# Side-chain swaps in a nanobody modelled against a peptidylprolyl isomerase

The target, a chordate peptidylprolyl isomerase: MKPHVLVPLAALMSVCLAGEQKVQIGIKKRAETCPIKSKKGDTLHMHYTGKLEDGTEFDSSIPRGDPFVFTLGSGQVIRGWDQGLLGMCEKEKRKLVIPPELGYGERGAGNKIPGGATLIFEVELIKIVRKEEL

The starting nanobody, numbered sequentially along its chain: EVQLQASGGGFVQPGGSLRLSCAASGSTISSYNIGWFRQAPGKEREFVSAITGGSGAISYYADSVKGRFTISRDNSKNTVYLQMNSLRAEDTATYYCAPVKLPGGGSSYDYWGQGTQVTVSS

Structure prediction before any mutation:
Amino acid sequence: MKPHVLVPLAALMSVCLAGEQKVQIGIKKRAETCPIKSKKGDTLHMHYTGKLEDGTEFDSSIPRGDPFVFTLGSGQVIRGWDQGLLGMCEKEKRKLVIPPELGYGERGAGNKIPGGATLIFEVELIKIVRKEEL
Amino acid sequence: EVQLQASGGGFVQPGGSLRLSCAASGSTISSYNIGWFRQAPGKEREFVSAITGGSGAISYYADSVKGRFTISRDNSKNTVYLQMNSLRAEDTATYYCAPVKLPGGGSSYDYWGQGTQVTVSS
Repeated sequence: MKPHVLVPLAALMSVCLAGEQKVQIGIKKRAETCPIKSKKGDTLHMHYTGKLEDGTEFDSSIPRGDPFVFTLGSGQVIRGWDQGLLGMCEKEKRKLVIPPELGYGERGAGNKIPGGATLIFEVELIKIVRKEEL
Repeated sequence: EVQLQASGGGFVQPGGSLRLSCAASGSTISSYNIGWFRQAPGKEREFVSAITGGSGAISYYADSVKGRFTISRDNSKNTVYLQMNSLRAEDTATYYCAPVKLPGGGSSYDYWGQGTQVTVSS
């Protein structure tokens, strides 16, 4: 009882005041039904648009027409996605504000994402594909 | 930490084919996303293709190479391949492979190695 009641709350509050360590998640559109929610190991089909804080778009799946597909919680995507896309319903839309330590860090990525960038994603979960468990 | 070596480049005529290899040493890469990038002289490095790790691998292609290039992996050889068909002069570049994090299409690799040169000329 003590470890998960006394220490985590105080430590999390102190860490949050000291810096950005968690994805900020906003629900842009709730799903009308939610028979299952995304969990670690699911294959997700996502539409997304990614922007820097100044509004500059660095990537989007929308013009390509096909959703981006990946396995949640597997390290295929930045940590902010692996955290911020848990518990998501099909057809739900989210806004993710991802601090650099959960994105591309001080190095950035390519010529469009500078080092130290906070990333803003708007995402829509199109489909969850889940392997049957025995 | 993972060290990747691109190879298989060469000189070909337009319409020809080459297969590039991206081999890892020291670490198993079956769980890694691996991407191919290219850089022509005087131009910025650009994304070409990527393949995800794990079972049921998923492939991605830049529009300029869709239908001509095929990315694949052979985990028993710890290697990712890029089959390049119907090559054009504009495909001339140094080709590099690197681990990638998705989305965003970029690699966080600091040191890209020497790459492998592909030259397409008549």

All structures and outcomes here are computed predictions from a model's assessment of the interface, and none is a measurement.

## p.Asn33Ser

The swap p.Asn33Ser, in CDR1, is predicted to be very harmful. In the starting design, Asn33 rests against target Gln76 and hydrogen-bonds to its backbone, whereas the mutant cannot be placed on the target with confidence. Serine is also polar, but probably too short to make the same bond.

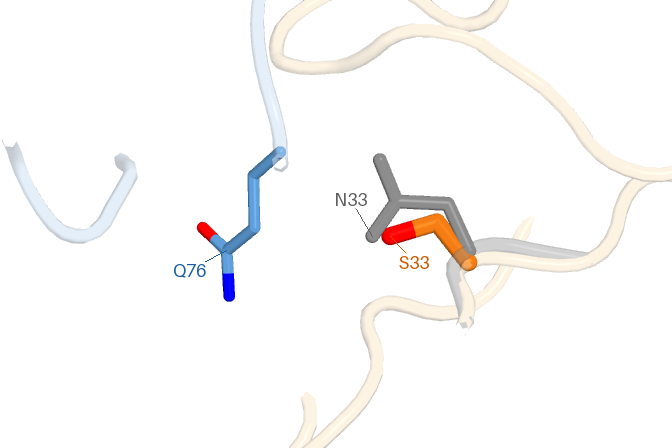
The swap p.Asn33Ser near target Gln76, overlaid on the earlier pose, with the old side chain gray, the new one orange and the target's residues blue. Throughout, dashed lines are the polar contacts of just the one model drawn; the description keeps to bonds found in a majority of the models.

## p.Gly104Tyr/p.Gly106Ala/p.Asp110Glu

With p.Gly104Tyr/p.Gly106Ala/p.Asp110Glu, all in CDR3, the modelled interface improves. Gly104 offered only a backbone hydrogen bond to target Asp59. The new tyrosine lies against target Phe58, Asp59, Tyr104, Ala109 and Ile113, and its backbone bonds to the target's Tyr104, while binder Pro103 loses its own bond to that residue.

Ala106 settles on target Ala109, which glycine only grazed. The longer Glu110 keeps the salt bridge to target Arg107 and adds packing, and binder Glu1 and Ser108 also engage that arginine. Filling a largely hydrophobic space with a ring is a plausible source of the gain, but this mutant cannot apportion credit. All three swaps carry forward.

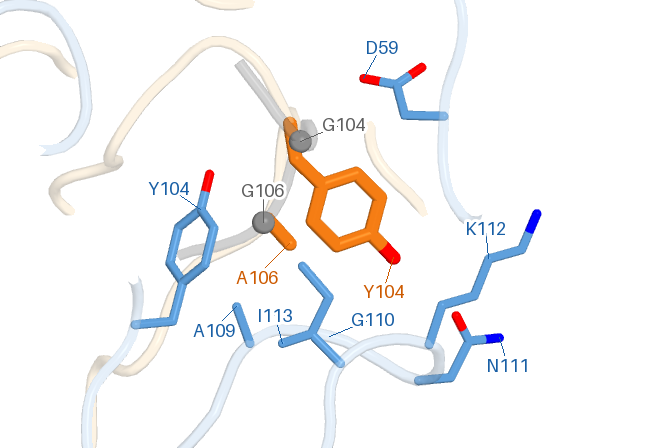
The swaps p.Gly104Tyr/p.Gly106Ala with target Asp59, Tyr104 and the stretch from Ala109 to Ile113.

## p.Asn33Ser/p.Leu102Ile/p.Tyr104Arg

The mutant p.Asn33Ser/p.Leu102Ile/p.Tyr104Arg comes out far behind the best design so far in the prediction, with no reliable pose. Leu102, in CDR3, had packed against target Phe68 and Val77, and isoleucine's earlier branch point might fit there less well. However, Ser33 was already damaging alone, so little can be concluded about the other swaps.

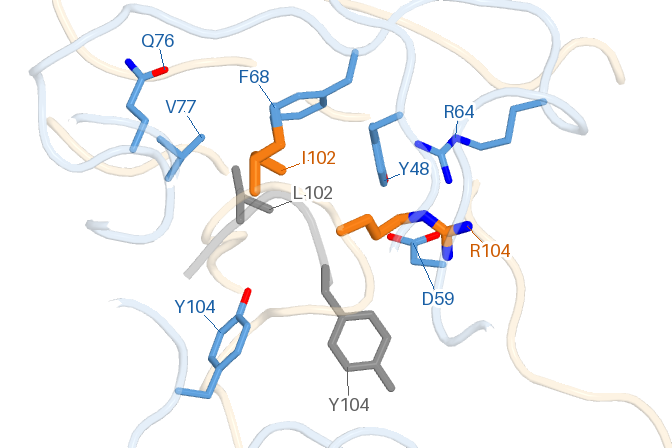
The swaps p.Leu102Ile/p.Tyr104Arg among target Asp59, Phe68, Val77 and Tyr104.

## p.Tyr104Arg

On its own, p.Tyr104Arg sharply decreases predicted affinity, and the model finds no convincing placement. Arginine might seem a natural partner for target Asp59, but the binder's tyrosine also touched target Phe58, Ala109 and Ile113. A flexible, charged chain is probably a poor substitute in such nonpolar surroundings.

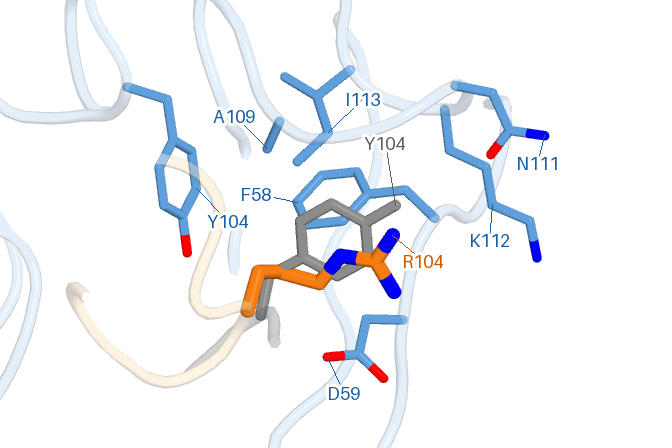
The swap p.Tyr104Arg beside target Phe58, Asp59, Tyr104 and Ile113.

## p.Tyr104Trp

The modelled interface deteriorates badly with p.Tyr104Trp. Tyrosine's broad packing and backbone hydrogen bond give way to a glancing contact with target Asp59, and binder Glu1 and Ile58 lose hold of target Arg107 and Phe70, respectively. The larger double ring seems unable to settle into the same space, so being aromatic is not enough.

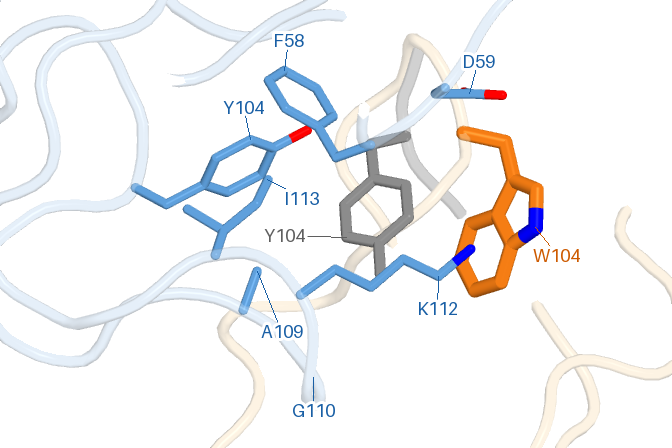
The swap p.Tyr104Trp with target Phe58, Asp59, Ala109 and Ile113.

## p.Pro103Leu/p.Tyr104Glu/p.Ala106Val

The mutant p.Pro103Leu/p.Tyr104Glu/p.Ala106Val is greatly inferior by the score and has no dependable pose. It removes CDR3's Pro103 from an aromatic pocket formed by target Tyr48, Phe68, Trp81 and Phe121, puts an acid near target Asp59, and enlarges the residue facing target Ala109. Any of these could contribute.

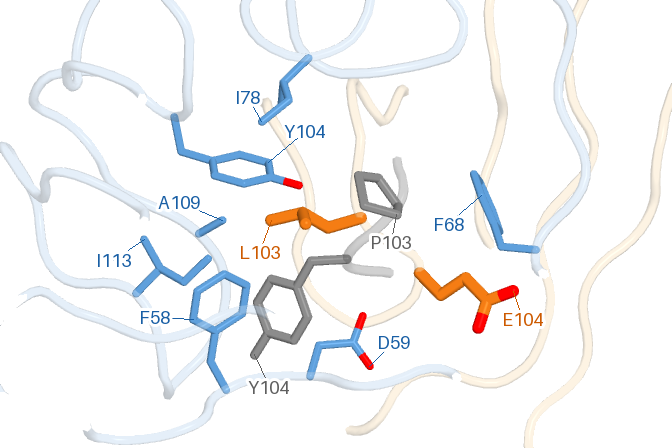
The swaps p.Pro103Leu/p.Tyr104Glu, overlaid on the earlier pose, near target Phe58, Asp59, Phe68 and Tyr104.

## p.Pro103Ala

With p.Pro103Ala alone, predicted affinity decreases steeply, and the nanobody no longer docks with confidence. Proline's ring both fills the target's aromatic pocket and restricts the binder's backbone. Alanine probably falls short in both roles. A proline-shaped site would be in keeping with an enzyme that acts on prolyl peptide bonds.

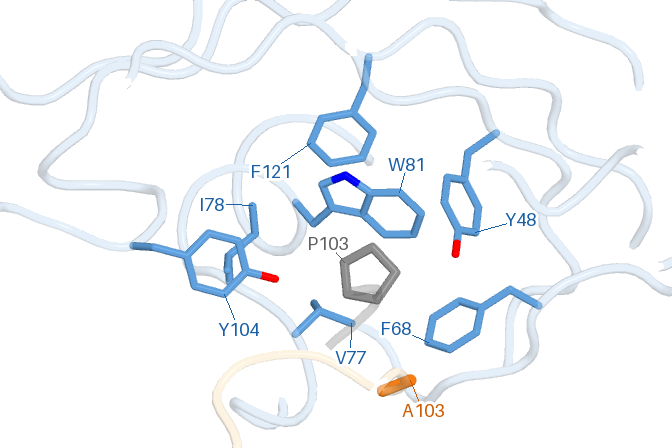
The swap p.Pro103Ala, overlaid on the earlier pose, among target Tyr48, Phe68, Trp81 and Phe121.

## p.Thr52Asn

In CDR2, p.Thr52Asn is predicted to be strongly harmful. Threonine packs against target Gln76, which asparagine hardly reaches, and binder Leu102 also slips off target Val77. Threonine's compact, branched shape may supply a close fit that the more polar amide cannot.

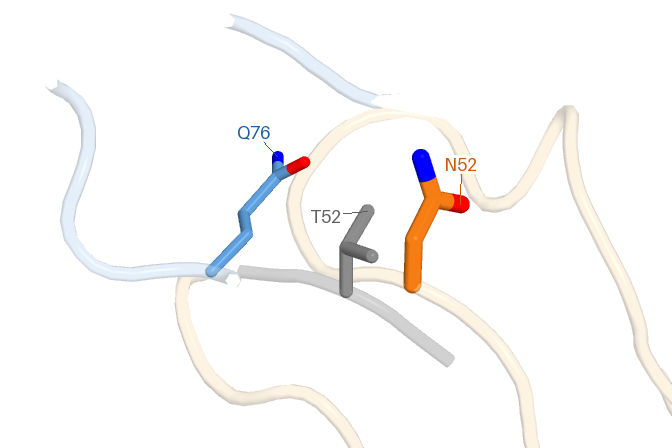
The swap p.Thr52Asn next to target Gln76.

## p.Gly53Ile

The CDR2 swap p.Gly53Ile comes out ahead in the prediction. In the best design so far, Gly53 only brushes target Gln76. Isoleucine packs against target Gly75 and makes a backbone hydrogen bond to Gln76. Binder Thr52 gains a hydrogen bond to Gln76 too, although binder Leu102 loses its backbone bond there.

A glycine on the target leaves its backbone exposed, and a nonpolar side chain can plausibly cover that surface while steadying CDR2. Ile53 joins the swaps carried forward.

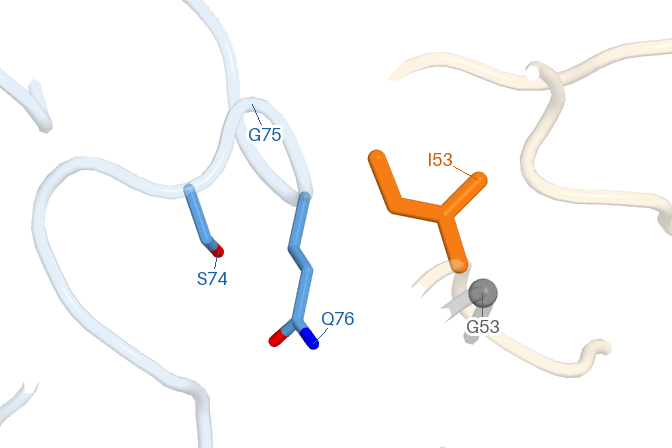
The swap p.Gly53Ile alongside target Ser74, Gly75 and Gln76.

## p.Leu102Val/p.Pro103Phe/p.Ser108His

The modelled interface deteriorates severely with p.Leu102Val/p.Pro103Phe/p.Ser108His, leaving no trustworthy pose. Valine shortens the side chain that reached target Phe68 and Val77, and phenylalanine may overfill the proline's pocket. Histidine replaces a small CDR3 serine that touched target Arg107 and bonded to the backbone of target Gly108. Their separate effects are unknown.

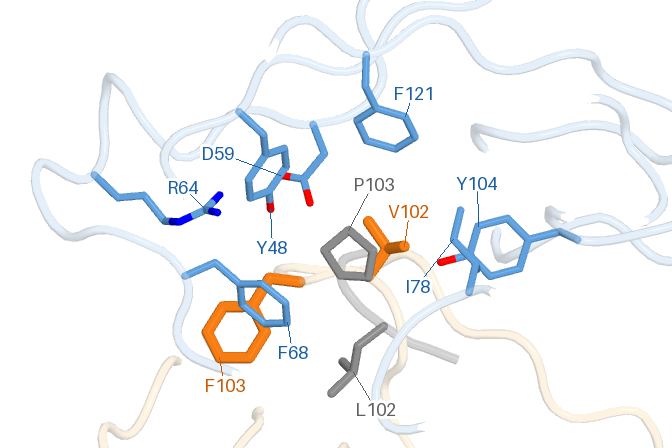
The swaps p.Leu102Val/p.Pro103Phe with target Tyr48, Phe68, Ile78 and Phe121.

## p.Tyr104Gly/p.Ala106Pro/p.Glu110Asp

The mutant p.Tyr104Gly/p.Ala106Pro/p.Glu110Asp falls well behind in the prediction. Gly104 regains its backbone bond to target Asp59 but gives up all the ring's packing, while Pro106 and Asp110 make no lasting target contact. Binder Glu44 and Ser107 also lose hydrogen bonds to target Asn111 and Gly110, respectively. Aspartate did reach target Arg107 in the starting design, so its detachment here may reflect a reshaped CDR3.

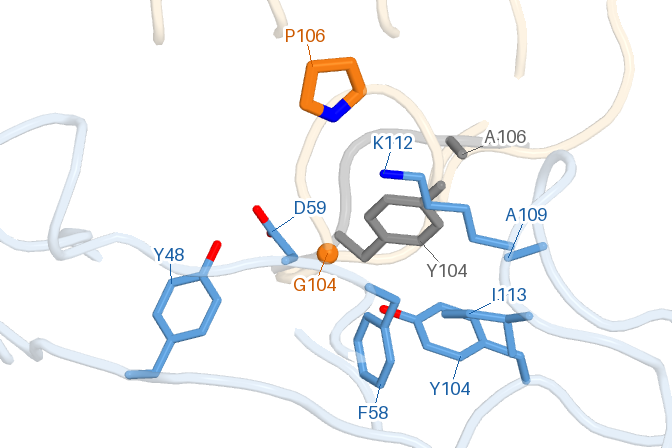
The swaps p.Tyr104Gly/p.Ala106Pro near target Phe58, Asp59, Tyr104 and Ala109.

## p.Tyr104Ala

The swap p.Tyr104Ala is inferior by the score, plainly but not drastically. Alanine still touches the target's Tyr104 and keeps the backbone bond to it, but no longer contacts target Phe58, Asp59, Ala109 or Ile113. Binder Ser108 also loses its bond to target Gly108. With this swap isolated, the tyrosine side chain does appear to contribute in its own right.

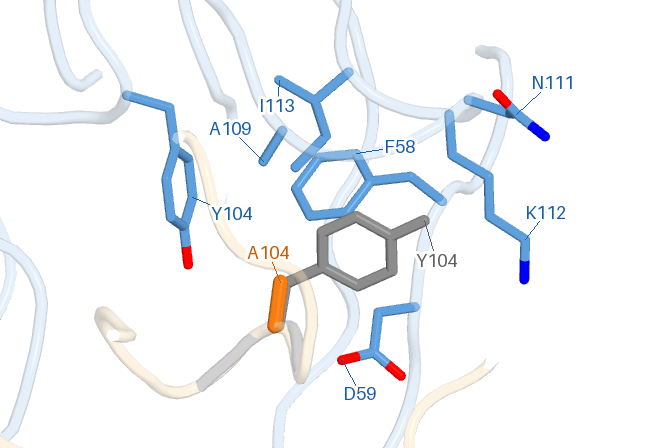
The swap p.Tyr104Ala with target Phe58, Asp59, Tyr104 and Ile113.

## p.Leu102Trp

Predicted affinity decreases greatly with p.Leu102Trp. Tryptophan keeps leucine's contact with target Phe68 and its backbone bond to target Ile78, and adds one to target Gln76, but it leaves target Val77. Binder Pro103 shifts from target Phe68 toward Ile78, and binder Ser107 loses its bond to target Gly110. The bulky ring probably displaces the loop, at a cost that the new contacts do not repay.

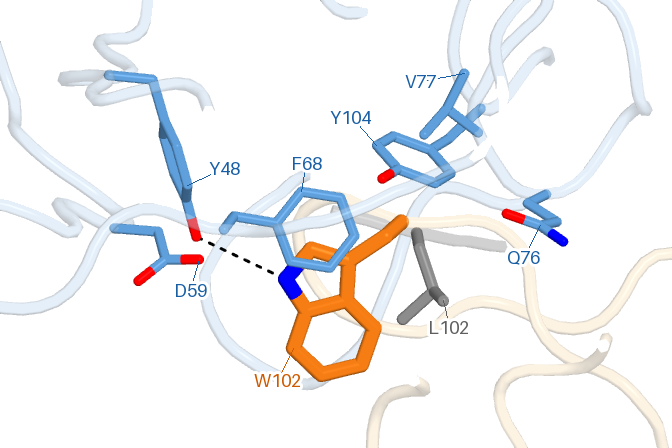
The swap p.Leu102Trp beside target Phe68, Gln76 and Val77.

## p.Tyr104Phe

The swap p.Tyr104Phe is predicted to be very harmful. Phenylalanine preserves most of tyrosine's contacts, including the backbone bond, but loses target Phe58, and binder Ser108 lets go of target Gly108. Tyrosine's hydroxyl may help seat the ring near target Asp59, though no hydrogen bond from it is seen. These modest changes do not explain why phenylalanine fares worse than alanine.

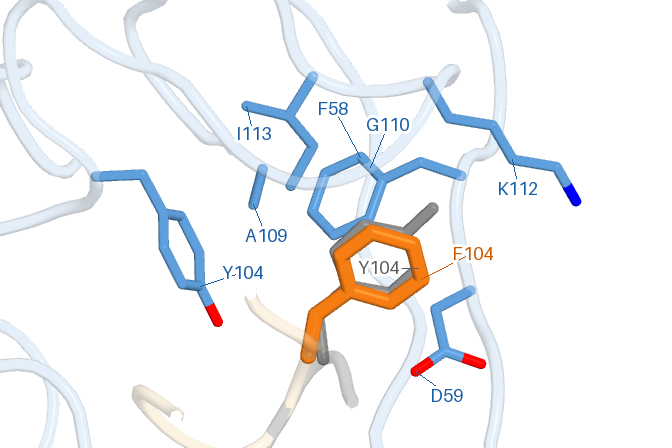
The swap p.Tyr104Phe among target Phe58, Asp59, Tyr104 and Ala109.

## p.Ser107Asp

In CDR3, p.Ser107Asp is predicted to be harmless, leaving the design about level. Serine's backbone bond to target Gly110 is exchanged for packing and a salt bridge with target Arg107. Meanwhile, binder Ala106 leaves target Ala109, and binder Ser108 leaves target Arg107 and Gly108. The gains and losses seem to cancel, and the best design so far keeps its serine.

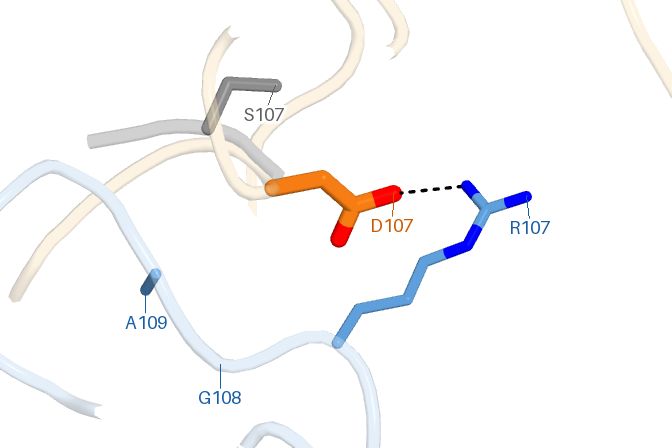
The swap p.Ser107Asp with target Arg107, Gly108 and Ala109.

## p.Asn33Gly/p.Pro103Ile/p.Tyr104Lys

By the score, p.Asn33Gly/p.Pro103Ile/p.Tyr104Lys is far inferior, and its pose is uncertain. Glycine has no side chain to bond to target Gln76, isoleucine lacks the ring that sat in the aromatic pocket, and lysine brings charge where tyrosine packed. Each position has proved sensitive alone, so no single swap can be blamed.

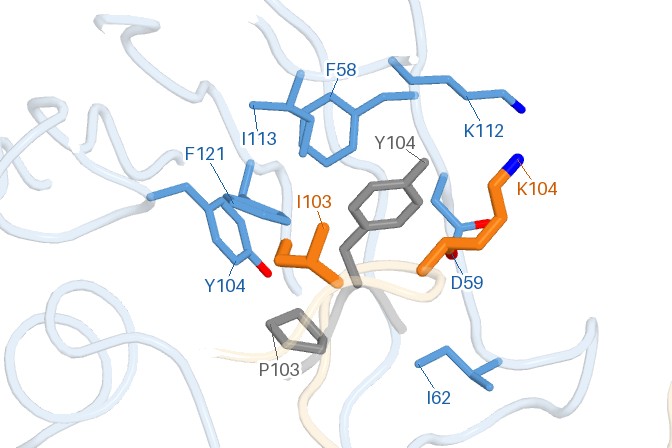
The swaps p.Pro103Ile/p.Tyr104Lys near target Phe58, Asp59, Tyr104 and Phe121.

## p.Leu102Arg/p.Tyr104Phe/p.Glu110Asp

With p.Leu102Arg/p.Tyr104Phe/p.Glu110Asp, predicted affinity decreases markedly and no credible complex emerges. Arginine puts a charge where leucine met the nonpolar target Phe68 and Val77, and aspartate shortens the reach toward target Arg107. Since Phe104 is very costly by itself, the other swaps cannot be judged separately.

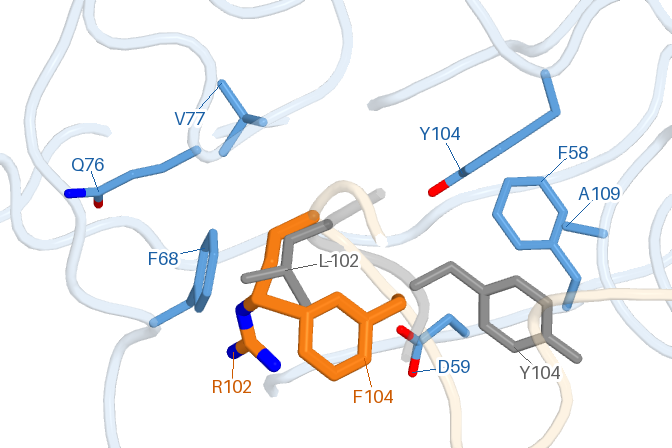
The swaps p.Leu102Arg/p.Tyr104Phe with target Phe58, Asp59, Phe68 and Val77.

## p.Leu102Ala/p.Pro103Leu/p.Ser108Arg

The mutant p.Leu102Ala/p.Pro103Leu/p.Ser108Arg trails by a wide margin in the prediction and cannot be positioned reliably. Alanine removes most of the side chain that touched target Phe68 and Val77, leucine replaces the pocket-filling proline, and arginine brings like charge next to target Arg107. All are plausible liabilities, but none is isolated here.

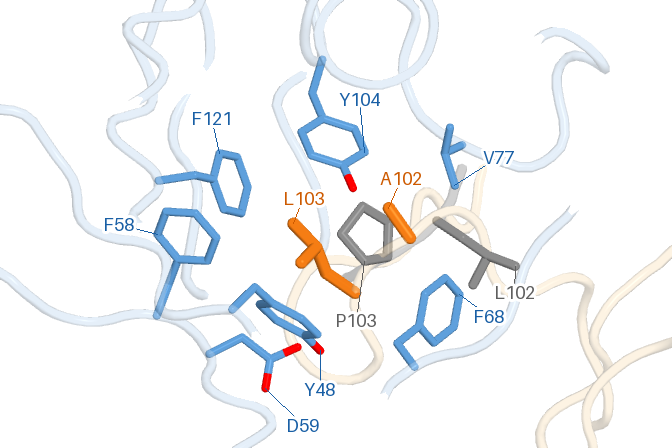
The swaps p.Leu102Ala/p.Pro103Leu among target Tyr48, Phe68, Val77 and Phe121.

## The design with p.Gly53Ile/p.Gly104Tyr/p.Gly106Ala/p.Asp110Glu

The best design overall carries p.Gly53Ile/p.Gly104Tyr/p.Gly106Ala/p.Asp110Glu. It comes out far ahead of the starting nanobody in the prediction, with moderate confidence in the modelled interface.

Its sequence: EVQLQASGGGFVQPGGSLRLSCAASGSTISSYNIGWFRQAPGKEREFVSAITIGSGAISYYADSVKGRFTISRDNSKNTVYLQMNSLRAEDTATYYCAPVKLPYGASSYEYWGQGTQVTVSS

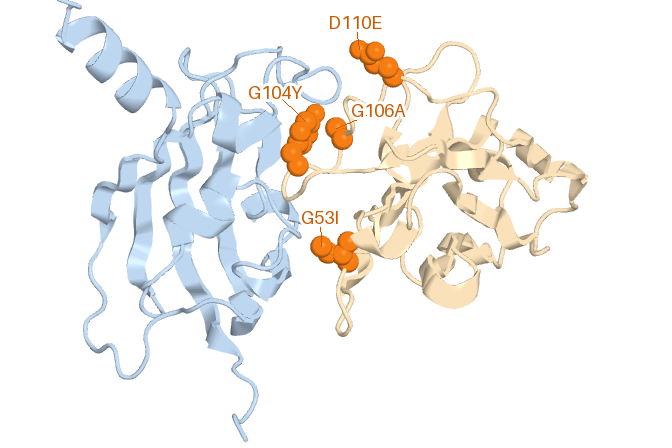
The whole final complex, with the target pale blue, the binder pale orange and the side chains that differ from the start as orange spheres.

## What this target wants from a binder

The predictions favor a closely fitted CDR3 core. Binder Pro103 occupies the pocket of target Tyr48, Phe68, Trp81 and Phe121. Beside it, a medium-sized hydrophobic residue, binder Leu102, covers target Phe68 and Val77 and pairs with the backbone of target Ile78. Position 104 favors tyrosine specifically, spanning target Phe58, Asp59, Tyr104, Ala109 and Ile113.

Around target Gly75 and Gln76, the model prefers binder Asn33 for its hydrogen-bonding amide, Thr52 for its compact fit and Ile53 for nonpolar cover. Framework Tyr60 and CDR2's Ile58 lie along the target strand from Phe68 to Phe70, and framework Glu44 bonds to target Asn111, but these binder positions are never varied.

At the target loop from Arg107 to Gly110, the favored design has small residues at binder positions 106 to 108 and an acid at 110, although the individual value of Ala106 and Glu110 is unresolved. A further acid at binder position 107 is tolerated without predicted gain.

The predictions argue against replacing the binder's Pro103, shortening Asn33, putting asparagine at 52 or tryptophan at 102, and exchanging its Tyr104 for a small, charged or even another aromatic residue.